Biochemist: A lone phenylalanine interrupts a run of acidic residues in our target, the yippee-like protein from Malassezia.

The target reads: MGWNQRVYLNSAQIYVCKNCKTHLATEANVISKDFSGKLGEAYLMWQVVNSEEDEFEEREMRTGKHVVCDIYCSRCRNYVGWKYCYAFLSSERYKEGKYLLEAARLTRSGYDRDDD

The starting antibody Fv reads: VH: QVQLQQSDAELVKPGASVKISCKASGYGFTFPGMHWVKQKPEQGLEWIGYIDLDDGETKYNEKFKGKATLTADKSSSTAYMQLNSLTSEDSAVYFCKMTGRRYWGQGTTLTVSS VL: DIVMTQSQKFMSTSLGNRVSVTCKASQNIHNFLAWFQQKPGQSPKTLIYSATSLLSGVPDRFTGSGSGTDFTLTINNVQSEDLAEYFCQQLFYSTRTFGGGTKLEIK

Predicted structure:
Amino acid sequence: MGWNQRVYLNSAQIYVCKNCKTHLATEANVISKDFSGKLGEAYLMWQVVNSEEDEFEEREMRTGKHVVCDIYCSRCRNYVGWKYCYAFLSSERYKEGKYLLEAARLTRSGYDRDDD
Amino acid sequence: QVQLQQSDAELVKPGASVKISCKASGYGFTFPGMHWVKQKPEQGLEWIGYIDLDDGETKYNEKFKGKATLTADKSSSTAYMQLNSLTSEDSAVYFCKMTGRRYWGQGTTLTVSS
Amino acid sequence: DIVMTQSQKFMSTSLGNRVSVTCKASQNIHNFLAWFQQKPGQSPKTLIYSATSLLSGVPDRFTGSGSGTDFTLTINNVQSEDLAEYFCQQLFYSTRTFGGGTKLEIK
């Protein structure tokens, strides 16, 4: 077994950048998979690593106005989601400081299928 | 490393139009977007607007609607700003700034002179 | 539009001193403020984001503080290369606005 494998949690599941395989988050970081991003299905996360944050942007969402910053893979600079920086509606403030990752920009480490 | 290269200084007559370019290089494939900023001596900095290089979505400072038009060419990683109906008030240095926290172009000086 | 006010347009100091550049927002912008440095003849350079977060490669003698409406950029142990103009920018509201700038001179 090589040390080049990455183990984050007891579940042994990690999400990596689909383009360059840089590690982004673990399964334990997932708060909810019932979110939508720009590219479809998205996951709300406690924490994301190896990302760079873009400038703040005011964005109107169906749950009200938010300030977000898009996040990019720090290695390849592909868009991977956004960070919720501020929620104008108090009912939405639970999102502040949390990340949204685009499922279309992720793949799971150690479960690489090439059969399509 | 990321570099933003803007087009050369322009000397133009009132009433003309000019198109300033900003080419990004040294980054990975995805280029998230470009902001444009105007700087006049004594007036400081003004944000003009933003364009997303991926889908072409734009946002403008209301003050510059009708004056500035932002476009982009994704295949060349180049953003453009066209300024119309130029007057002496448009004489300034114009900067592009890639979205993100650190990358600025070198500036393009526009002089509108009759 | 949110007005960003830098009340001092000019400041003079000596090498090794501490200086503070202030910036006031007309409305609460929480911590959504950036600081930029512009040396003569150059493009702006981002120093601080989110009011207090120093960008990598920026000397740690630069610090940012404040939240809400009142913000400060502090330069400790001023060096000759700090001769520049300093701007704040609010990043909370969609239409970005900058402070008027503070020119730092070194005697």
């Amino acid at each position: 077994m090589g040390w080049n494998q990455r183990v984050y949690l007891n579940s042994a599941q990690i999400y990596v950048c689909k383009n360059c395989k840089t590690h982004l988050a673990t399964e334990a970081n997932v708060i909810s998979k019932d979110f939508s991003g720009k590219l479809g299905e998205a996951y709300l996360m406690w924490q994301v690593v190896n990302s760079e944050e873009d400038e703040f942007e005011e964005r109107e969402m169906r749950t009200g106005k938010h300030v977000v910053c898009d996040i990019y893979c720090s290695r390849c600079r592909n868009y991977v989601g956004w960070k919720y920086c501020y929620a104008f509606l108090s009912s939405e403030r639970y999102k502040e400081g949390k990340y949204l990752l685009e499922a279309a920009r992720l793949t799971r480490s150690g479960y690489d299928r090439d059969d399509d | 490393q990321v570099q933003l290269q803007q087009s050369d200084a322009e000397l133009v007559k009132p009433g003309a139009s000019v198109k300033i370019s900003c080419k990004a290089s040294g980054y990975g494939f995805t280029f998230p977007g470009m902001h444009w900023v105007k700087q006049k001596p004594e007036q400081g900095l003004e944000w003009i607007g933003y364009i997303d290089l991926d889908d072409g979505e734009t946002k403008y400072n209301e003050k510059f609607k009708g004056k500035a038009t932002l476009t982009a060419d994704k295949s060349s990683s180049t953003a453009y700003m066209q300024l119309n109906s130029l007057t002496s008030e448009d004489s300034a240095v114009y900067f592009c700034k890639m979205t993100g926290r650190r990358y600025w172009g070198q500036g393009t000086t526009l002089t509108v002179s009759s | 539009d949110i007005v960003m006010t830098q009340s001092q347009k000019f400041m003079s100091t000596s090498l090794g001193n501490r200086v503070s550049v202030t910036c006031k927002a007309s409305q609460n912008i929480h911590n959504f403020l950036a600081w930029f440095q512009q040396k003569p003849g150059q493009s702006p350079k981002t120093l601080i984001y989110s009011a207090t977060s120093l960008l990598s490669g920026v000397p740690d003698r630069f610090t940012g503080s404040g939240s809400g409406t009142d913000f400060t950029l502090t330069i400790n142990n001023v060096q000759s290369e700090d001769l520049a103009e300093y701007f704040c920018q609010q990043l909370f509201y969609s239409t970005r606005t900058f402070g008027g700038g503070t020119k730092l001179e070194i005697k």

Numbering is sequential along each chain. What is our evidence?

Structural biologist: Every structure, and every verdict on a replacement, is computed rather than measured. Each step is compared with the incumbent, the best design so far.

Biochemist: We begin with heavy-chain p.Gly100Lys, in CDR-H3.

Structural biologist: The starting design has no reliable pose, so the glycine has no assignable contacts. The replacement is predicted to be beneficial and is kept. Lysine forms a salt bridge with target Glu52, packs against Tyr72 and hydrogen-bonds to Asp54 through its backbone. A long, positive side chain plausibly suits this acidic stretch.

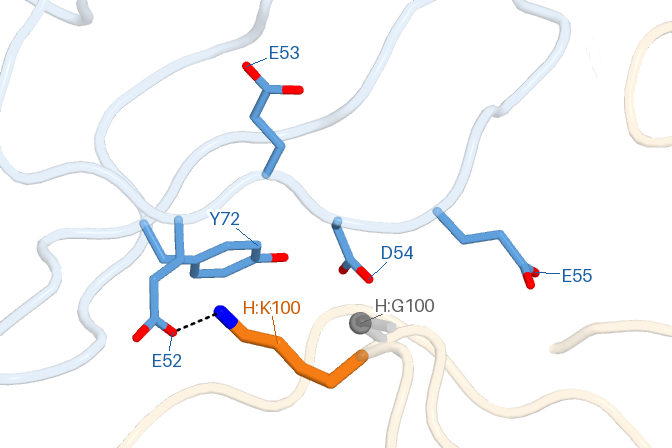
Heavy-chain p.Gly100Lys near Glu52, Asp54 and Tyr72, with the old side chain gray, the new one orange and target residues blue. These views use one predicted model apiece and draw its polar contacts as dashes; the discussion ignores those that don't recur across predictions.

Biochemist: What about light-chain p.Phe92Val, in CDR-L3?

Structural biologist: The phenylalanine rests on target Val67, Tyr86 and Phe88. Valine is strongly disfavored by the calculation and dropped. The pose becomes uncertain, perhaps because valine cannot span that hydrophobic patch.

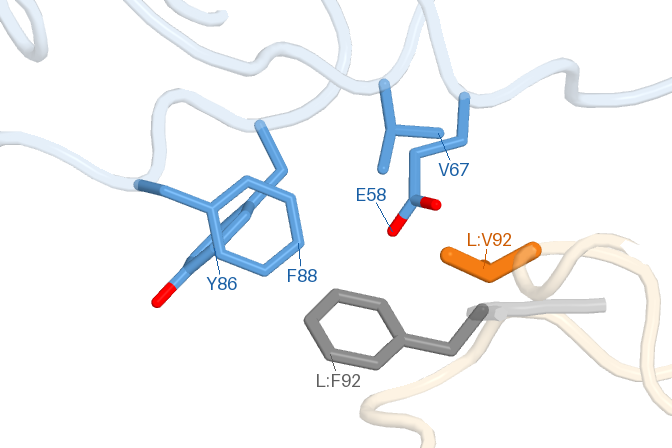
Light-chain p.Phe92Val beside target Val67, Tyr86 and Phe88.

Biochemist: And heavy-chain p.Tyr50Phe with p.Thr99Pro?

Structural biologist: The CDR-H2 tyrosine grazes target Glu57; the CDR-H3 threonine hydrogen-bonds to Asp54 and, backbone to backbone, to Glu55. The pair is predicted to be neutral, so the incumbent stays. Phenylalanine makes no lasting contact, while proline packs on Asp54 and keeps the backbone bond. Heavy-chain Arg101 replaces heavy-chain Lys97 in bridging to Glu55, so the changes may cancel.

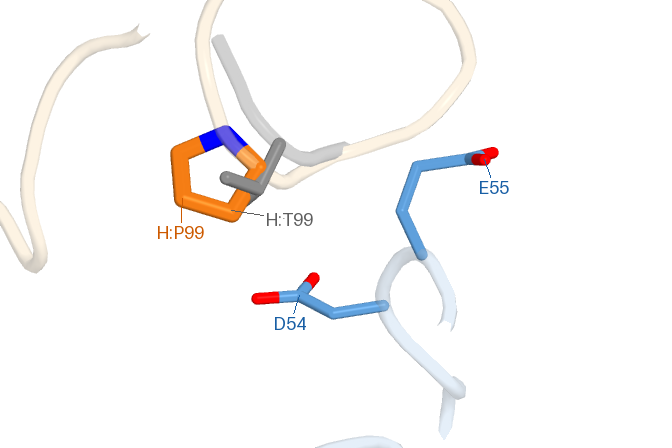
Heavy-chain p.Thr99Pro beside target Asp54 and Glu55.

Biochemist: Light-chain p.Phe92Trp with p.Tyr93Phe?

Structural biologist: The phenylalanine covers its hydrophobic patch, and the tyrosine only brushes target Glu58. This is a large predicted loss, and neither is kept. No dependable pose remains. Tryptophan may be too bulky, but the pairing prevents assigning blame.

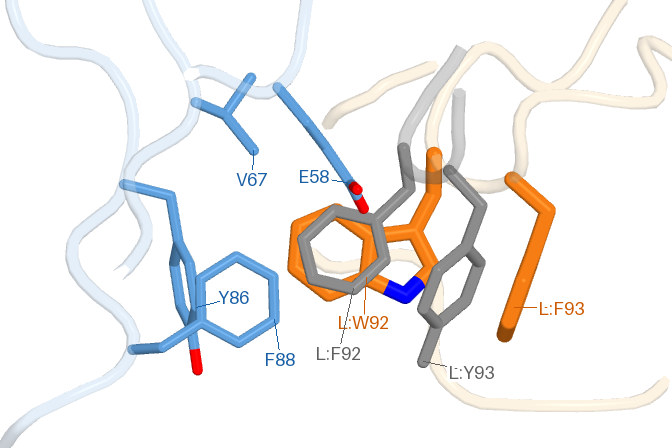
Light-chain p.Phe92Trp and p.Tyr93Phe near target Glu58, Val67, Tyr86 and Phe88.

Biochemist: In CDR-H1, heavy-chain p.Thr30Asp with p.Gly33Asn?

Structural biologist: Neither original residue has a steady partner. The pair comes out ahead in the prediction and joins the incumbent. Aspartate forms a salt bridge with target Arg105 and a hydrogen bond to the Tyr79 backbone; asparagine bonds to Glu57. Heavy-chain Phe31 also settles against target Leu39 and Tyr79. Engaging idle positions probably helps, though the credit cannot be divided.

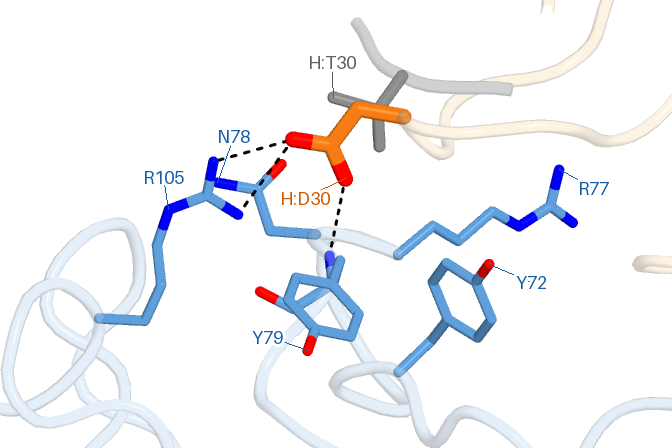
Heavy-chain p.Thr30Asp near target Tyr79 and Arg105.

Biochemist: Light-chain p.Leu91Ser, in CDR-L3?

Structural biologist: Leucine packs against target Glu55. Serine is expected to reduce affinity sharply, so leucine stays. The model no longer places the antibody confidently, suggesting that nonpolar bulk matters even beside a charged residue.

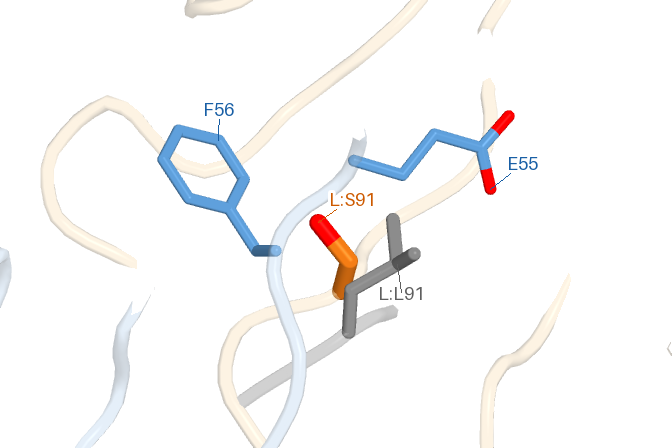
Light-chain p.Leu91Ser beside target Glu55 and Phe56.

Biochemist: Heavy-chain p.Arg101Pro, in CDR-H3?

Structural biologist: Arginine makes a salt bridge with target Glu52. The replacement is a predicted gain and is carried forward. Proline has no steady target contact. Elsewhere, heavy-chain Asp52 gains a salt bridge with target Lys38, and heavy-chain Asn33 loses its bond to Glu57. These contacts don't clearly explain the gain; proline might stiffen the loop usefully.

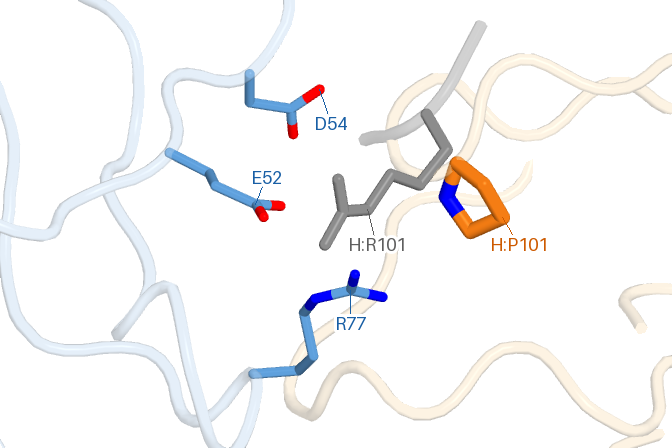
Heavy-chain p.Arg101Pro near target Glu52, Asp54 and Arg77.

Biochemist: Light-chain p.Arg96Lys, in CDR-L3?

Structural biologist: Arginine pairs with target Glu55 and hydrogen-bonds to the Phe56 backbone. Lysine comes out far behind in the prediction and is discarded. It only skims Phe56 and Glu57. The charge is unchanged, so arginine's reach and branched hydrogen-bonding tip probably matter.

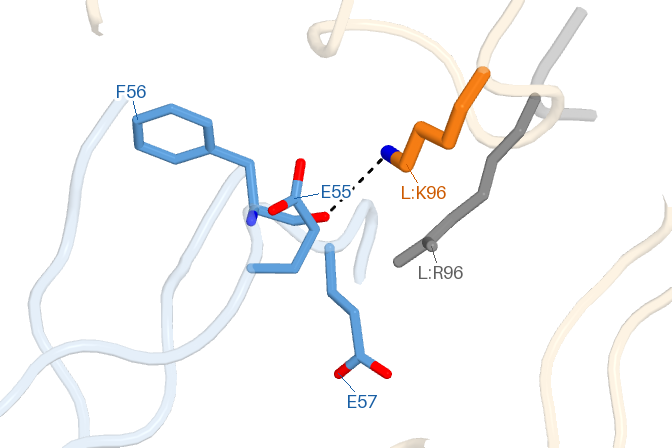
Light-chain p.Arg96Lys beside target Glu55, Phe56 and Glu57.

Biochemist: Heavy-chain p.Thr99Asn?

Structural biologist: Threonine hydrogen-bonds to target Asp54 and packs on Glu55. Asparagine is predicted to be strongly deleterious, so threonine remains. The packing survives, but that bond goes. Proline also lacked it in the earlier neutral pair, so the bond alone is an incomplete explanation; local shape may count.

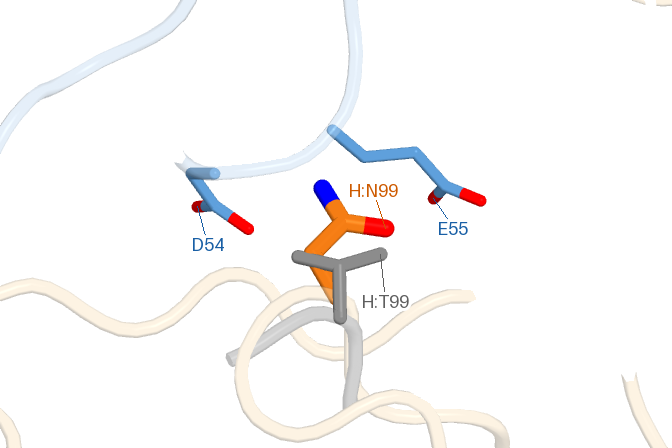
Heavy-chain p.Thr99Asn beside target Asp54 and Glu55.

Biochemist: Heavy-chain p.Lys100Thr?

Structural biologist: Lysine lies along target Glu52, Asp54 and Tyr72, with a salt bridge to Glu52. The calculation heavily disfavors threonine, and the incumbent stands. Threonine still touches Asp54 and Tyr72 but seems too short for Glu52. Some light-chain contacts vanish too.

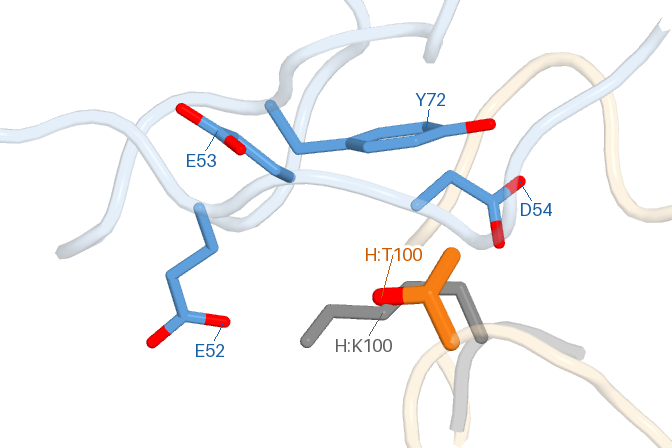
Heavy-chain p.Lys100Thr near target Glu52, Asp54 and Tyr72.

Biochemist: Heavy-chain p.Gly28Tyr with light-chain p.Phe32Pro?

Structural biologist: The CDR-H1 glycine grazes target Cys76 and Arg77; the CDR-L1 phenylalanine packs against Phe56, Val67, Cys85 and Tyr86. Together they give a large predicted loss and are dropped. Tyrosine merely brushes Arg77, and proline retains only Phe56 and Cys85. Reduced hydrophobic coverage is a likely cause, though neither replacement is isolated.

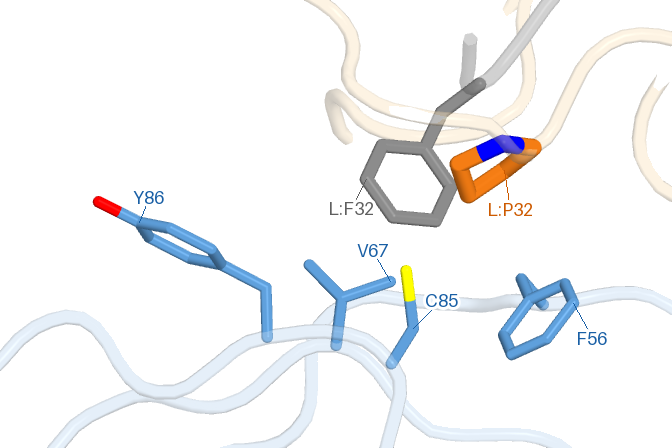
Light-chain p.Phe32Pro beside target Phe56, Val67, Cys85 and Tyr86.

Biochemist: Heavy-chain p.Pro32Val with light-chain p.Tyr93Ser?

Structural biologist: The CDR-H1 proline has no lasting contact; the tyrosine now hydrogen-bonds to target Lys65 and packs on Phe88. The pair is expected to enhance affinity and enters the incumbent. Valine packs on target Tyr72, while serine hardly touches Glu58. The backbones of heavy-chain Tyr27 and Phe31 gain bonds to target Arg77 and Tyr72. CDR-H1 may sit better, but either replacement could be responsible.

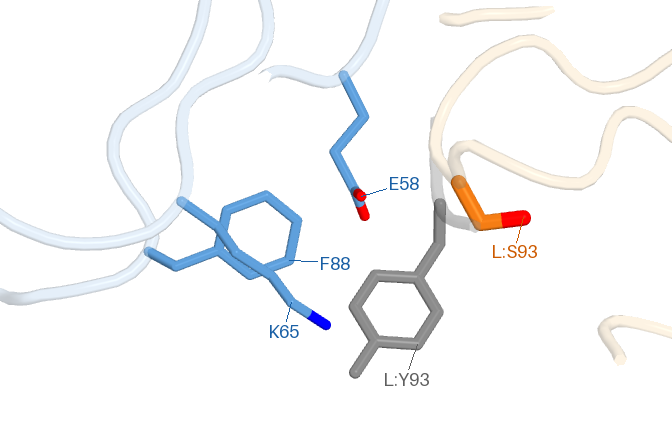
Light-chain p.Tyr93Ser near target Glu58, Lys65 and Phe88.

Biochemist: Heavy-chain p.Lys100Tyr?

Structural biologist: Lysine retains its packing and its salt bridge to target Glu52, and also bonds to the Glu53 backbone. The prediction is neutral, so lysine stays. Tyrosine hydrogen-bonds to Glu52 and packs against it, Asp54, Tyr72 and Arg77. Given the glycine and threonine results, length with a polar tip seems more important than charge.

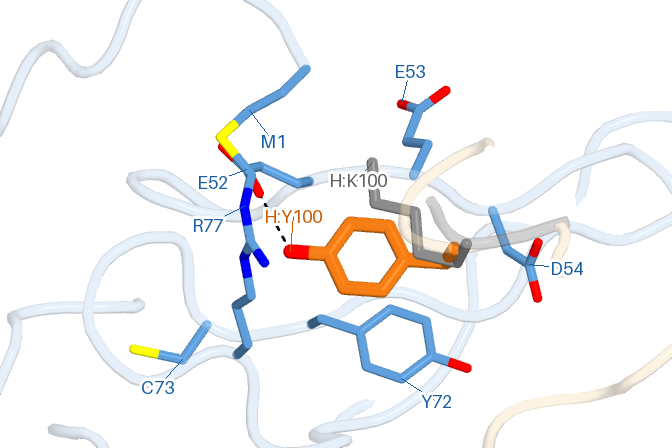
Heavy-chain p.Lys100Tyr among target Glu52, Asp54, Tyr72 and Arg77.

Biochemist: Heavy-chain p.Tyr50Ile with light-chain p.Phe92Leu?

Structural biologist: The tyrosine now packs on and hydrogen-bonds to target Glu57; the phenylalanine covers Val67, Tyr86 and Phe88. The pair is predicted to be deleterious and is set aside. Isoleucine scarcely reaches Glu57, leucine misses Val67, and light-chain Arg96 loses its salt bridge to Glu55. Any of these could contribute.

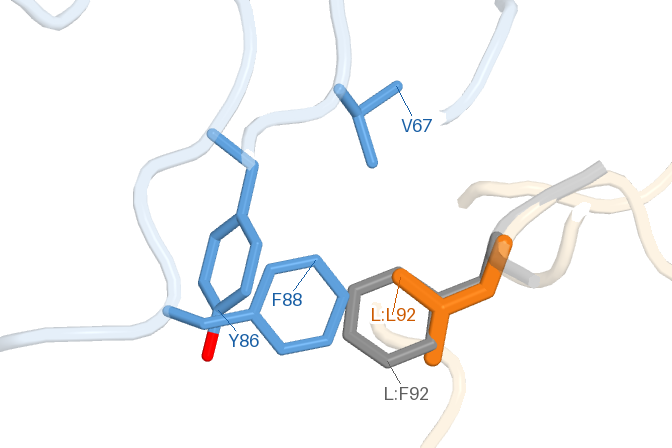
Light-chain p.Phe92Leu beside target Val67, Tyr86 and Phe88.

Biochemist: Heavy-chain p.Phe31Arg with light-chain p.Leu91Thr?

Structural biologist: The phenylalanine packs on target Tyr79, its backbone bonded to Tyr72; the leucine contacts Glu55 and Phe56. This pair falls far behind in the prediction, leaving the incumbent unchanged. Arginine keeps those contacts but brings positive charge near target Lys38, while threonine only grazes leucine's partners. Repulsion and lost packing are both plausible.

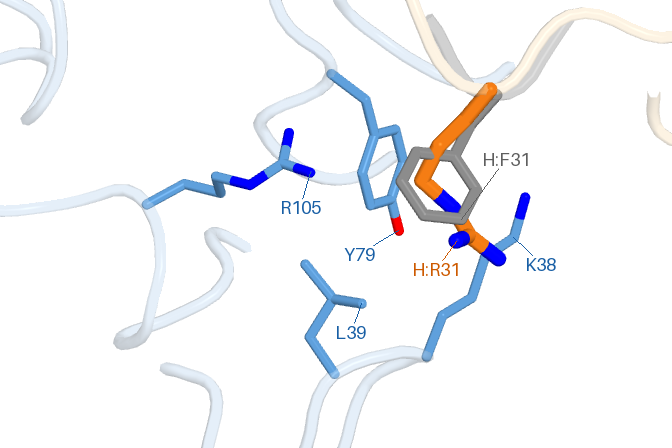
Heavy-chain p.Phe31Arg near target Lys38, Leu39 and Tyr79.

Biochemist: Light-chain p.Ser50Leu with p.Arg96Lys?

Structural biologist: The CDR-L2 serine packs on target Phe56; the arginine holds Glu55 and the Phe56 backbone. A steep predicted loss rules the pair out. Leucine still contacts Phe56, but lysine makes neither of arginine's bonds. Its earlier result alone makes lysine the likelier cause.

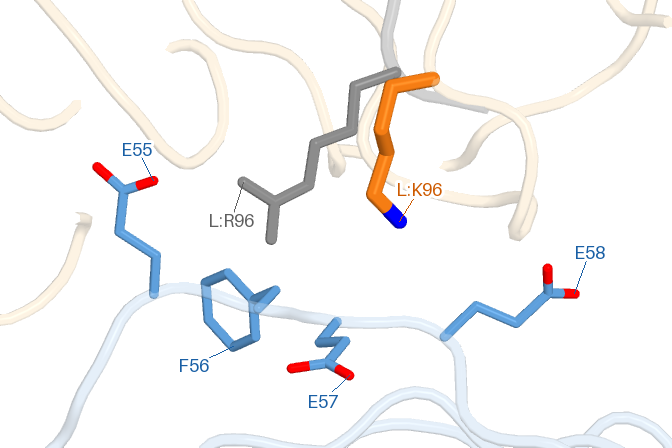
Light-chain p.Arg96Lys near target Glu55, Phe56, Glu57 and Glu58.

Biochemist: Heavy-chain p.Phe29Gly, in CDR-H1?

Structural biologist: The ring packs against target Tyr72 and Arg77. Removing it is predicted to be neutral, and the incumbent is retained. Glycine just brushes Cys76, Arg77 and Asn78. Heavy-chain Lys100 trades target Glu52 for the Arg77 backbone, and neighboring residues gain packing, so rearrangement may compensate.

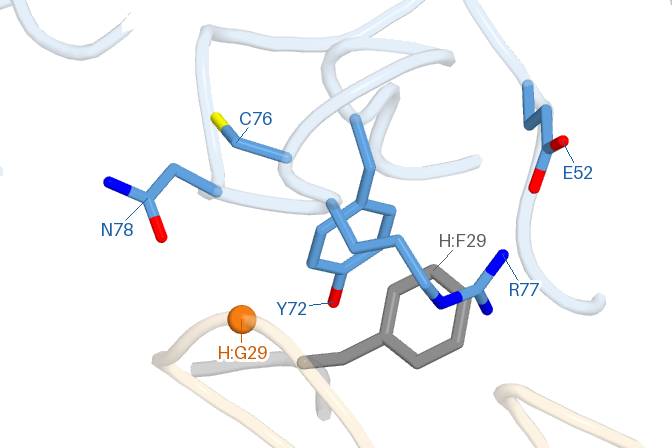
Heavy-chain p.Phe29Gly near target Tyr72, Cys76, Arg77 and Asn78.

Biochemist: Which design is best overall?

Structural biologist: The one carrying heavy-chain p.Thr30Asp, p.Pro32Val, p.Gly33Asn, p.Gly100Lys and p.Arg101Pro, plus light-chain p.Tyr93Ser. It comes out far ahead of the start in the prediction, with a confidently modelled interface.

Its sequence is: VH: QVQLQQSDAELVKPGASVKISCKASGYGFDFVNMHWVKQKPEQGLEWIGYIDLDDGETKYNEKFKGKATLTADKSSSTAYMQLNSLTSEDSAVYFCKMTKPRYWGQGTTLTVSS VL: DIVMTQSQKFMSTSLGNRVSVTCKASQNIHNFLAWFQQKPGQSPKTLIYSATSLLSGVPDRFTGSGSGTDFTLTINNVQSEDLAEYFCQQLFSSTRTFGGGTKLEIK

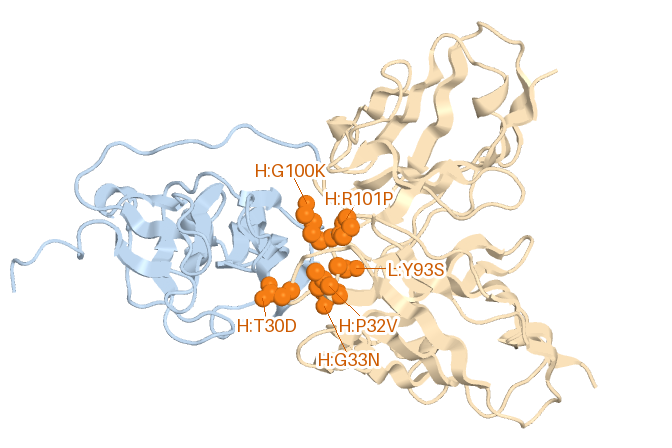
The final complex, with the target pale blue, the binder pale orange and side chains that differ from the start as orange spheres.

Biochemist: So what does this target want?

Structural biologist: The predictions favor hydrophobic cover for target Phe56, Val67, Tyr86 and Phe88, supplied by light-chain Phe32, Leu91 and Phe92. Along the acidic stretch, they favor light-chain Arg96 at Glu55, supported by heavy-chain Lys97 and Arg102, with heavy-chain Thr99 at Asp54. Heavy-chain position 100 suits a long, polar-tipped side chain, lysine or tyrosine, and position 101 suits proline. In CDR-H1, heavy-chain Asp30 faces target Arg105 and heavy-chain Val32 meets target Tyr72, although both arrived in pairs.

The predictions argue against shrinking light-chain Leu91 or Phe92, substituting lysine for light-chain Arg96, and placing asparagine at heavy-chain 99 or threonine at heavy-chain 100. On paired evidence only, they also discourage proline at light-chain 32, tryptophan at light-chain 92 and positive charge near target Lys38.